# Substitutions in a minibinder against PncC

The target is the bacterial nicotinamide-nucleotide amidohydrolase PncC.

Target sequence: MREHLSNGYDCDMSDSALLEAAKVLADHSLAKGLRVTVAESCTGGWLAKCCTDLPGSSDWFECGWVTYSNEAKSQSLGVDPELIRQEGAVSQAVVEAMAAGALERAQCDLACAISGVAGPSGGTESAPVGCVWFAFLRTGEEMRSERRDFPGGRDTVRRESVLHALRRLAEEISL

Starting minibinder, 63 residues: GEKRKVLEAKKYKSNGRTRIIIYYKREGDDRLRIVSILKEDVEEYKKIVKESSIEILREVLSQ

Computed backbone of the complex, before any changes:
Amino acid sequence: MREHLSNGYDCDMSDSALLEAAKVLADHSLAKGLRVTVAESCTGGWLAKCCTDLPGSSDWFECGWVTYSNEAKSQSLGVDPELIRQEGAVSQAVVEAMAAGALERAQCDLACAISGVAGPSGGTESAPVGCVWFAFLRTGEEMRSERRDFPGGRDTVRRESVLHALRRLAEEISL
Amino acid sequence: GEKRKVLEAKKYKSNGRTRIIIYYKREGDDRLRIVSILKEDVEEYKKIVKESSIEILREVLSQ
């Protein structure tokens, strides 16, 4: 681990972890012949970027959505607007609906969705800053979802979310 | 066991096979739940679905 710290991420350390996680996901996806899609909110396309960092990504990565607004979640992924109103955009119910919408629309084998509060503002009692929900849906299986609470600033929360998603996607393929 | 109330189902293809995404609730629980099953598994799945909601599965298969 590098000991140097700066005002931003140490690109060498951060890029290495994300690239390694993406490589594992790519290897697993290719080995099983699976196609993957992603639906992002707070991560702003960073997960999709990591999936496409390696040459040959079009052999396993299909597409991604950045549904940053509530309306975009509904219009692009078919998330019920009433569900968003009732549960909030950063919730188990909404992130699961995002993953289901992505899987169906992309006609893929595996989907991941991310919805969270990266900060520095925007937290609520039920979804404080650093709260991030993840959902994973693989064809033939029940939806799985989980919450993580990441410390640190906006960039750290977003980066840790992307890393977590890449690793969990690879695990979903391993069974 | 408790039967599932199916609220919505959508058909899609993945890897050359037809899948059904099923949105459902369990008895006494308002939490919406989601599963993806193979088209050929629908008849077995119907065994754990409330009779009042089986028509939704029948309709999606007829598309």
């Amino acid at each position: 681990m590098r000991e140097h710290l700066s005002n931003g991420y140490d690109c060498d350390m951060s890029d290495s972890a994300l690239l390694e996680a993406a490589k594992v996901l790519a290897d697993h996806s290719l080995a099983k012949g699976l196609r993957v899609t992603v639906a992002e909110s707070c991560t702003g396309g960073w997960l999709a970027k990591c999936c496409t960092d390696l040459p040959g990504s079009s052999d396993w990565f299909e597409c991604g959505w950045v549904t940053y607004s509530n309306e975009a979640k509904s219009q692009s992924l078919g998330v019920d607007p009433e569900l968003i109103r009732q549960e909030g955009a950063v919730s188990q119910a909404v992130v699961e609906a995002m993953a289901a919408g992505a899987l169906e629309r992309a006609q893929c084998d595996l989907a991941c969705a991310i919805s969270g509060v990266a900060g520095p503002s925007g937290g609520t009692e039920s979804a404080p800053v650093g709260c991030v929900w993840f959902a994973f849906l693989r064809t033939g299986e029940e939806m799985r979802s989980e919450r993580r609470d990441f410390p640190g600033g906006r960039d750290t929360v977003r980066r840790e979310s992307v890393l977590h998603a890449l690793r969990r996607l690879a695990e979903e393929i391993s069974l | 066991g408790e039967k599932r109330k199916v609220l919505e189902a959508k058909k899609y293809k993945s890897n050359g096979r037809t899948r059904i995404i099923i949105y459902y609730k369990r008895e006494g629980d308002d939490r919406l739940r989601i599963v993806s099953i193979l088209k050929e598994d629908v008849e077995e799945y119907k065994k754990i679905v409330k009779e009042s909601s089986i028509e939704i599965l029948r309709e999606v298969l007829s598309q």

All structures and binding effects here are computed predictions, not measurements.

## The binder's first strand

Trial 1 is K10M, and modeling suggests that the binder loses affinity. Lys10 lies against the target's helical Glu104, near the like charge of Arg105. Methionine removes that charge but finds no stable contact, and the binder's Tyr23 leaves the target's Ala100. Lysine's fit beside the glutamate may outweigh any repulsion. The starting design remains the parent, the best design so far and the base for the next substitution.

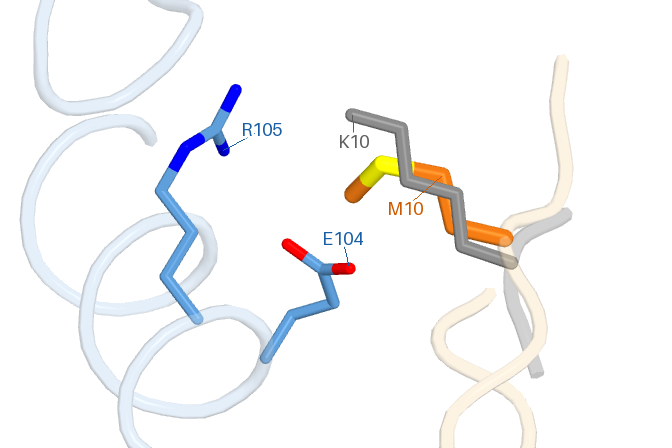
K10M beside the target's Glu104 and Arg105, with the old side chain gray, the new one orange and target residues blue. Dashes in these pictures mark polar contacts in a single prediction; the text counts only contacts that most of the models share.

In trial 2, the Y12R variant is predicted to bind far less tightly than the parent. Tyr12 rests on the target's Leu103, Glu104 and Gln107, whereas the arginine variant cannot be placed reliably on the target. A flexible, charged chain is probably a poor replacement for a flat ring here. Tyr12 stays.

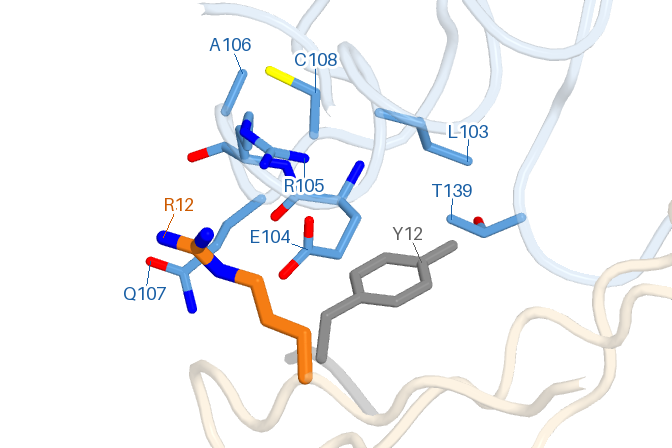
Y12R overlaid on the parent's pose, with target residues Leu103 to Cys108.

With Y12H in trial 3, computed binding is about the same. Histidine keeps the target's Leu103 and Glu104 but not Gln107. The binder's Ser14 gains contact with Cys108, while its Ile21 leaves Ala100 and its Lys10 is no longer near Arg105. A smaller ring seems able to do most of tyrosine's job, but the parent is unchanged.

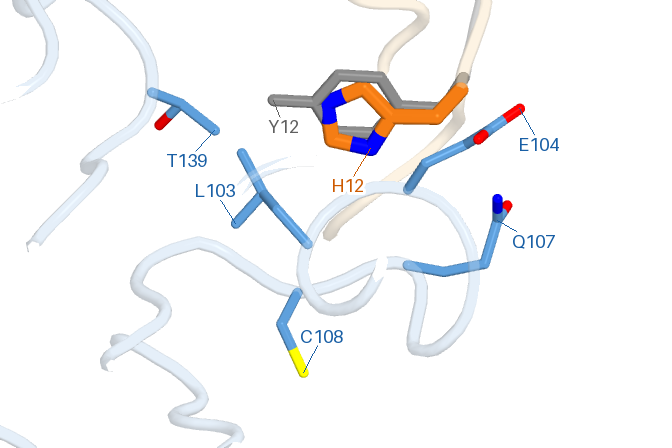
Y12H with the target's Leu103, Glu104 and Gln107.

## The second and third strands and the loop after the first

Trial 4 tests R19K, which helps predicted binding. Arg19, on the second strand, only leans against the target's Thr139. Lysine keeps that contact and adds a hydrogen bond to Thr139 and a salt bridge to the target's Asp109. Since both residues are positive, the gain likely comes from where the shorter chain puts its charge. This variant becomes the parent.

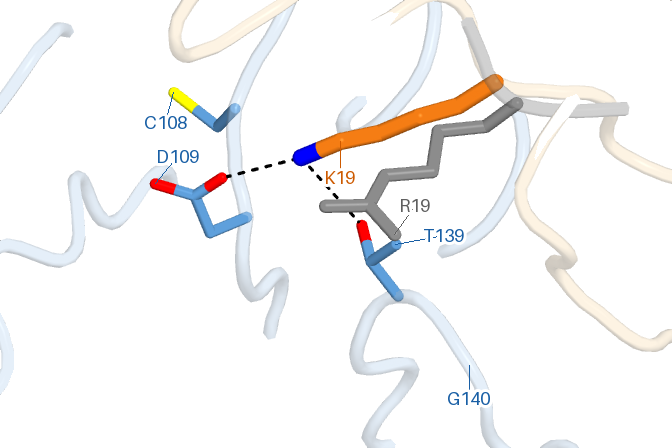
R19K with the target's Asp109 and Thr139.

For I34H in trial 5, the computed verdict is unfavorable. Ile34, on the third strand, sits against the target's Glu96, Ala100 and Met143 and shares a backbone hydrogen bond with Met143. Histidine touches the same residues plus Ala97, but loses that bond. The binder's Asn15 also lets go of Asp109, and its Ser36 of Leu137. The ring may push the strand out of position, and it is not kept.

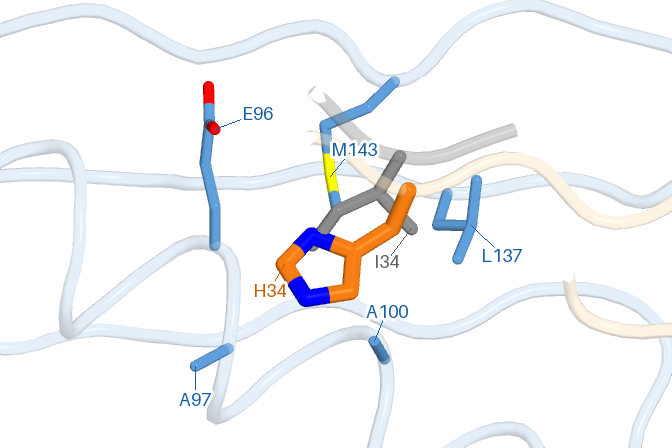
I34H with the target's Glu96, Ala97, Ala100 and Met143.

Trial 6 is S36W, and modeling suggests a large loss of affinity. Ser36 touches the target's Leu137 while its backbone hydrogen-bonds to that of Gly140 and Glu141. With tryptophan, no trustworthy complex emerges. Backbones this close probably leave too little room for so bulky a ring, and the variant is dropped.

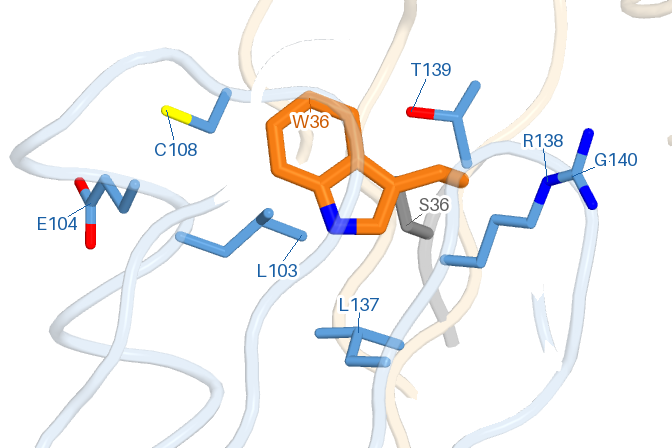
S36W with target residues including Leu137, Thr139 and Gly140.

In trial 7, the N15P variant is expected to bind much less tightly than the parent. Asn15, in a binder loop, hydrogen-bonds to the target's Asp109 and to the backbone of Gly33. The proline variant's placement is uncertain. Proline has no hydrogen-bond donor and restricts the backbone, either of which could unsettle this loop. Asn15 stays.

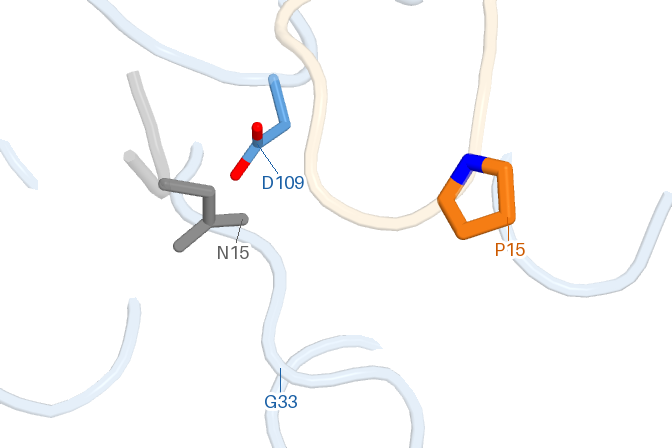
N15P overlaid on the parent's pose, with the target's Gly33 and Asp109.

With I21W in trial 8, modeled binding is far worse. Ile21, on the second strand, nestles against Ala100, Leu103 and Glu104 of the target helix. The tryptophan variant yields no dependable bound structure, perhaps because this patch needs a compact side chain. It is set aside.

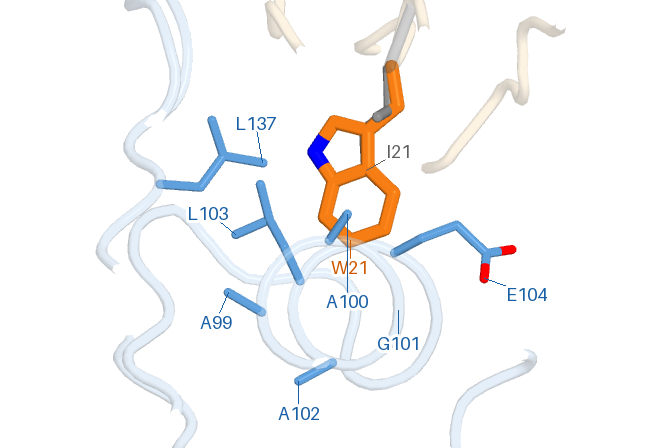
I21W overlaid on the parent's pose, with the target's Ala100, Leu103 and Glu104.

Trial 9 tests I34L, which badly hurts predicted binding. In place of Ile34's contacts with the target's Glu96, Ala100 and Met143, there is no credible binding arrangement to inspect. Leucine matches isoleucine in size and hydrophobicity, so shape is the likely issue. Like histidine, it lacks the branch at the beta carbon that favors a strand. Ile34 stays.

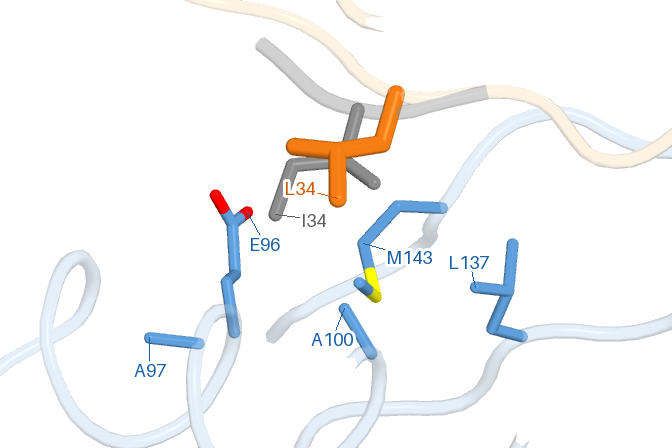
I34L with the target's Glu96, Ala100 and Met143.

## The first strand, the third strand and its preceding loop

For Y12R in trial 10, now on the parent carrying Lys19, the computed verdict is strongly unfavorable. Tyrosine's seat on the target's Leu103, Glu104 and Gln107 again gives way to an uncertain complex. The salt bridge from the binder's Lys19 apparently cannot make up for the missing ring, and the parent stands.

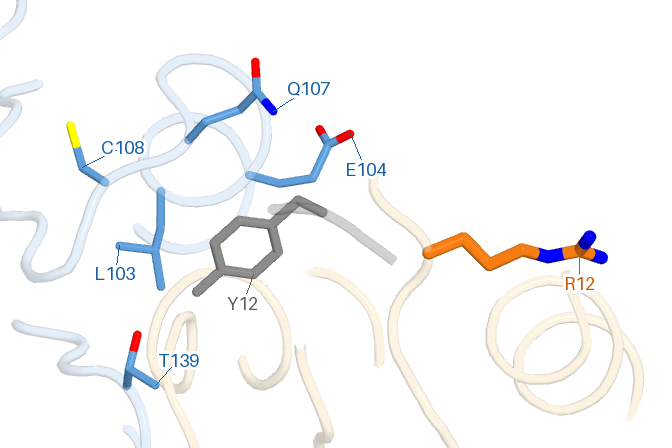
Y12R overlaid on the parent's pose, with the target's Leu103, Glu104 and Gln107.

Trial 11 is L32I, and modeling suggests that the binder gains affinity. In the loop before the third strand, leucine and isoleucine alike only graze the target's Glu96, so the contacts do not explain the gain. This variant becomes the parent.

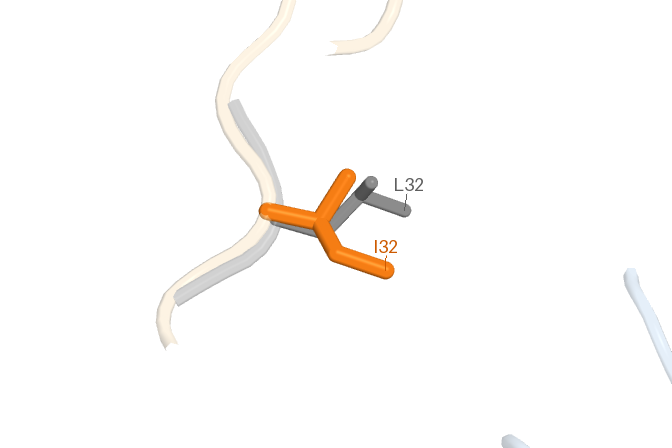
L32I, with no target residue near enough to be drawn.

In trial 12, the V35M variant is predicted to bind about as tightly as the parent. Both side chains lie against the target's Glu142 from the third strand. The binder's Arg26 gains a salt bridge to Glu142, while its Tyr24 stops resting on that residue and its Lys10 leaves Glu104. These shifts may cancel, and Val35 stays.

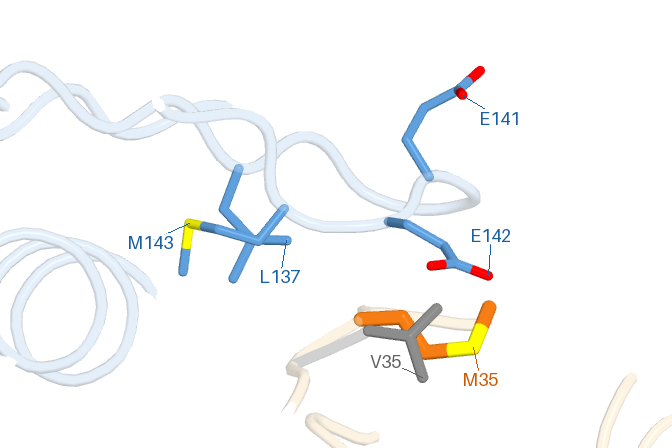
V35M with the target's Glu141, Glu142 and Met143.

With K13E in trial 13, computed binding is essentially unchanged. This first-strand residue hydrogen-bonds to the target's Gln107 through its backbone, before and after, which may be why reversing the charge matters little. The binder's Ser14 adds a hydrogen bond to the Gln107 backbone, and its Lys10 leaves Glu104. The substitution is not carried forward.

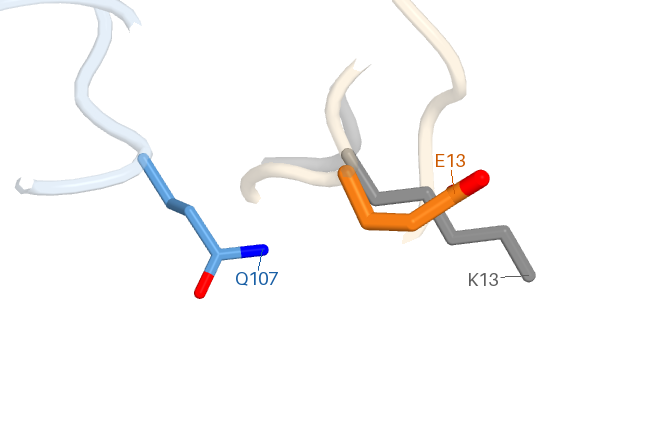
K13E with the target's Gln107.

## The three strands against the target's helix and loops

Trial 14 tests Y12R on the parent that also carries Ile32, and it sharply hurts predicted binding. This time the contacts can be read. Arginine gives up the target's Leu103 and Gln107, lies along Glu104 and Arg105, and hydrogen-bonds to the Arg105 backbone. The binder's Lys13 loses its bond to Gln107, and its Ser14 leaves Cys108.

The binder's Lys19 also trades its Asp109 salt bridge for hydrogen bonds to the target backbone at Leu103 and Ala106, while its Arg17 takes over Asp109. The ring at position 12 thus seems to hold neighboring contacts in place, and Tyr12 stays.

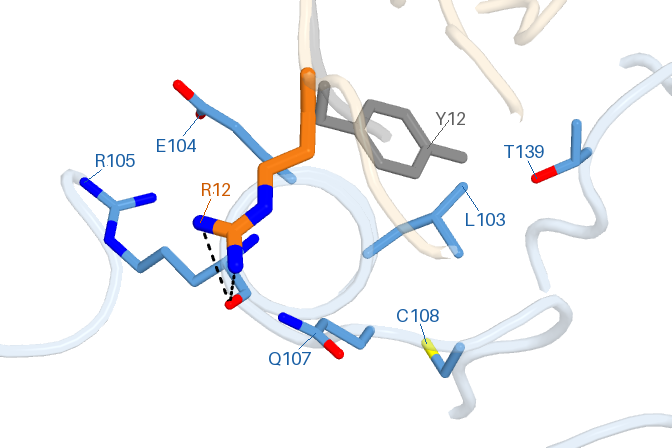
Y12R with the target's Leu103, Glu104, Arg105 and Gln107.

For I21M in trial 15, the modeled verdict is strongly unfavorable. Methionine keeps the target's Ala100 and Leu103 but exchanges Glu104 for Leu137. The binder's Ser14 gains a hydrogen bond to the Gln107 backbone, but its Tyr12, Tyr23 and Tyr24 no longer rest on Gln107, Ala100 and Glu142, respectively. Together with tryptophan, this points to a need for a short, branched side chain. Ile21 stays.

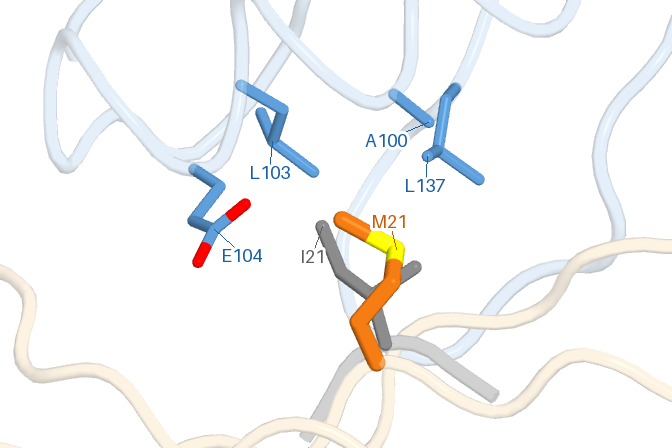
I21M with the target's Ala100, Leu103, Glu104 and Leu137.

Trial 16 is K13Y, and modeling suggests that the binder retains its affinity. The backbone hydrogen bond to the target's Gln107 persists, as it does with glutamate, so the side chain seems to contribute little. The parent keeps Lys13.

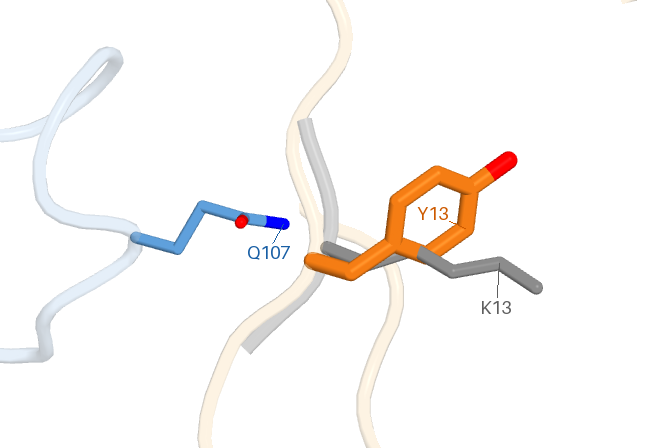
K13Y with the target's Gln107.

In trial 17, the S36V variant is predicted to bind more tightly than the parent. Valine keeps serine's contact with the target's Leu137 and the backbone bonds to Gly140 and Glu141, and it also touches Thr139. The binder's Tyr12 gains a hydrogen bond to the Cys108 backbone, although its Lys10 leaves Glu104 and its Ile21 leaves Ala100 and Leu103. Small, nonpolar and suited to strands, valine plausibly fills a space that tryptophan overfills. It is kept.

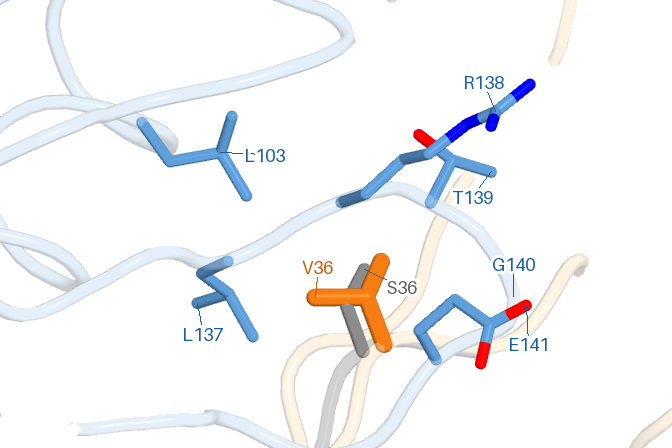
S36V with the target's Leu137, Thr139, Gly140 and Glu141.

## The whole interface

The best design combines R19K, L32I and S36V. It is predicted to bind far better than the starting design, and its interface is modeled with confidence.

Final sequence: GEKRKVLEAKKYKSNGRTKIIIYYKREGDDRIRIVVILKEDVEEYKKIVKESSIEILREVLSQ

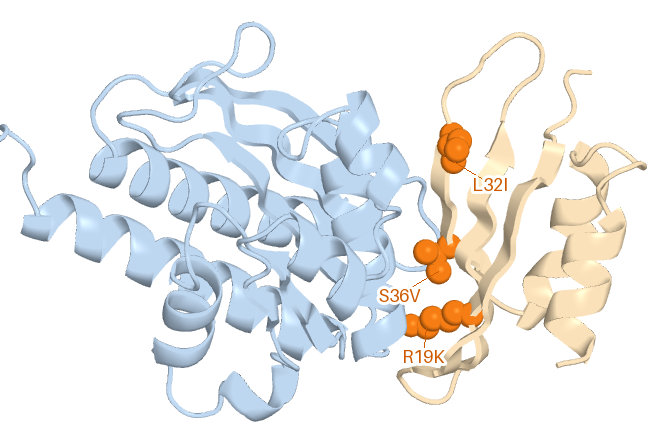
The final complex, with the target pale blue, the binder pale orange and the side chains that differ from the start as orange spheres.

Against the target helix bearing Ala100, Leu103 and Glu104, the predictions favor a ring at binder position 12, either tyrosine or histidine, and isoleucine at 21. They also prefer lysine to methionine at 10, despite the target's nearby Arg105. Around the target's Asp109 they favor polar partners, with Lys19 forming a salt bridge and Ser14 and Asn15 forming hydrogen bonds.

Along the target's Gly140 to Met143, the models pair backbone with backbone and favor compact, beta-branched side chains on the binder, isoleucine at 34 and valine at 36. Isoleucine is also preferred at 32, for unclear reasons. Position 13 tolerates a charge reversal or a ring, and 35 accepts methionine.

The predictions argue against arginine at 12, proline at 15, tryptophan or methionine at 21, histidine or leucine at 34, and tryptophan at 36. At 21 and 34, hydrophobicity alone appears insufficient without the shape of isoleucine.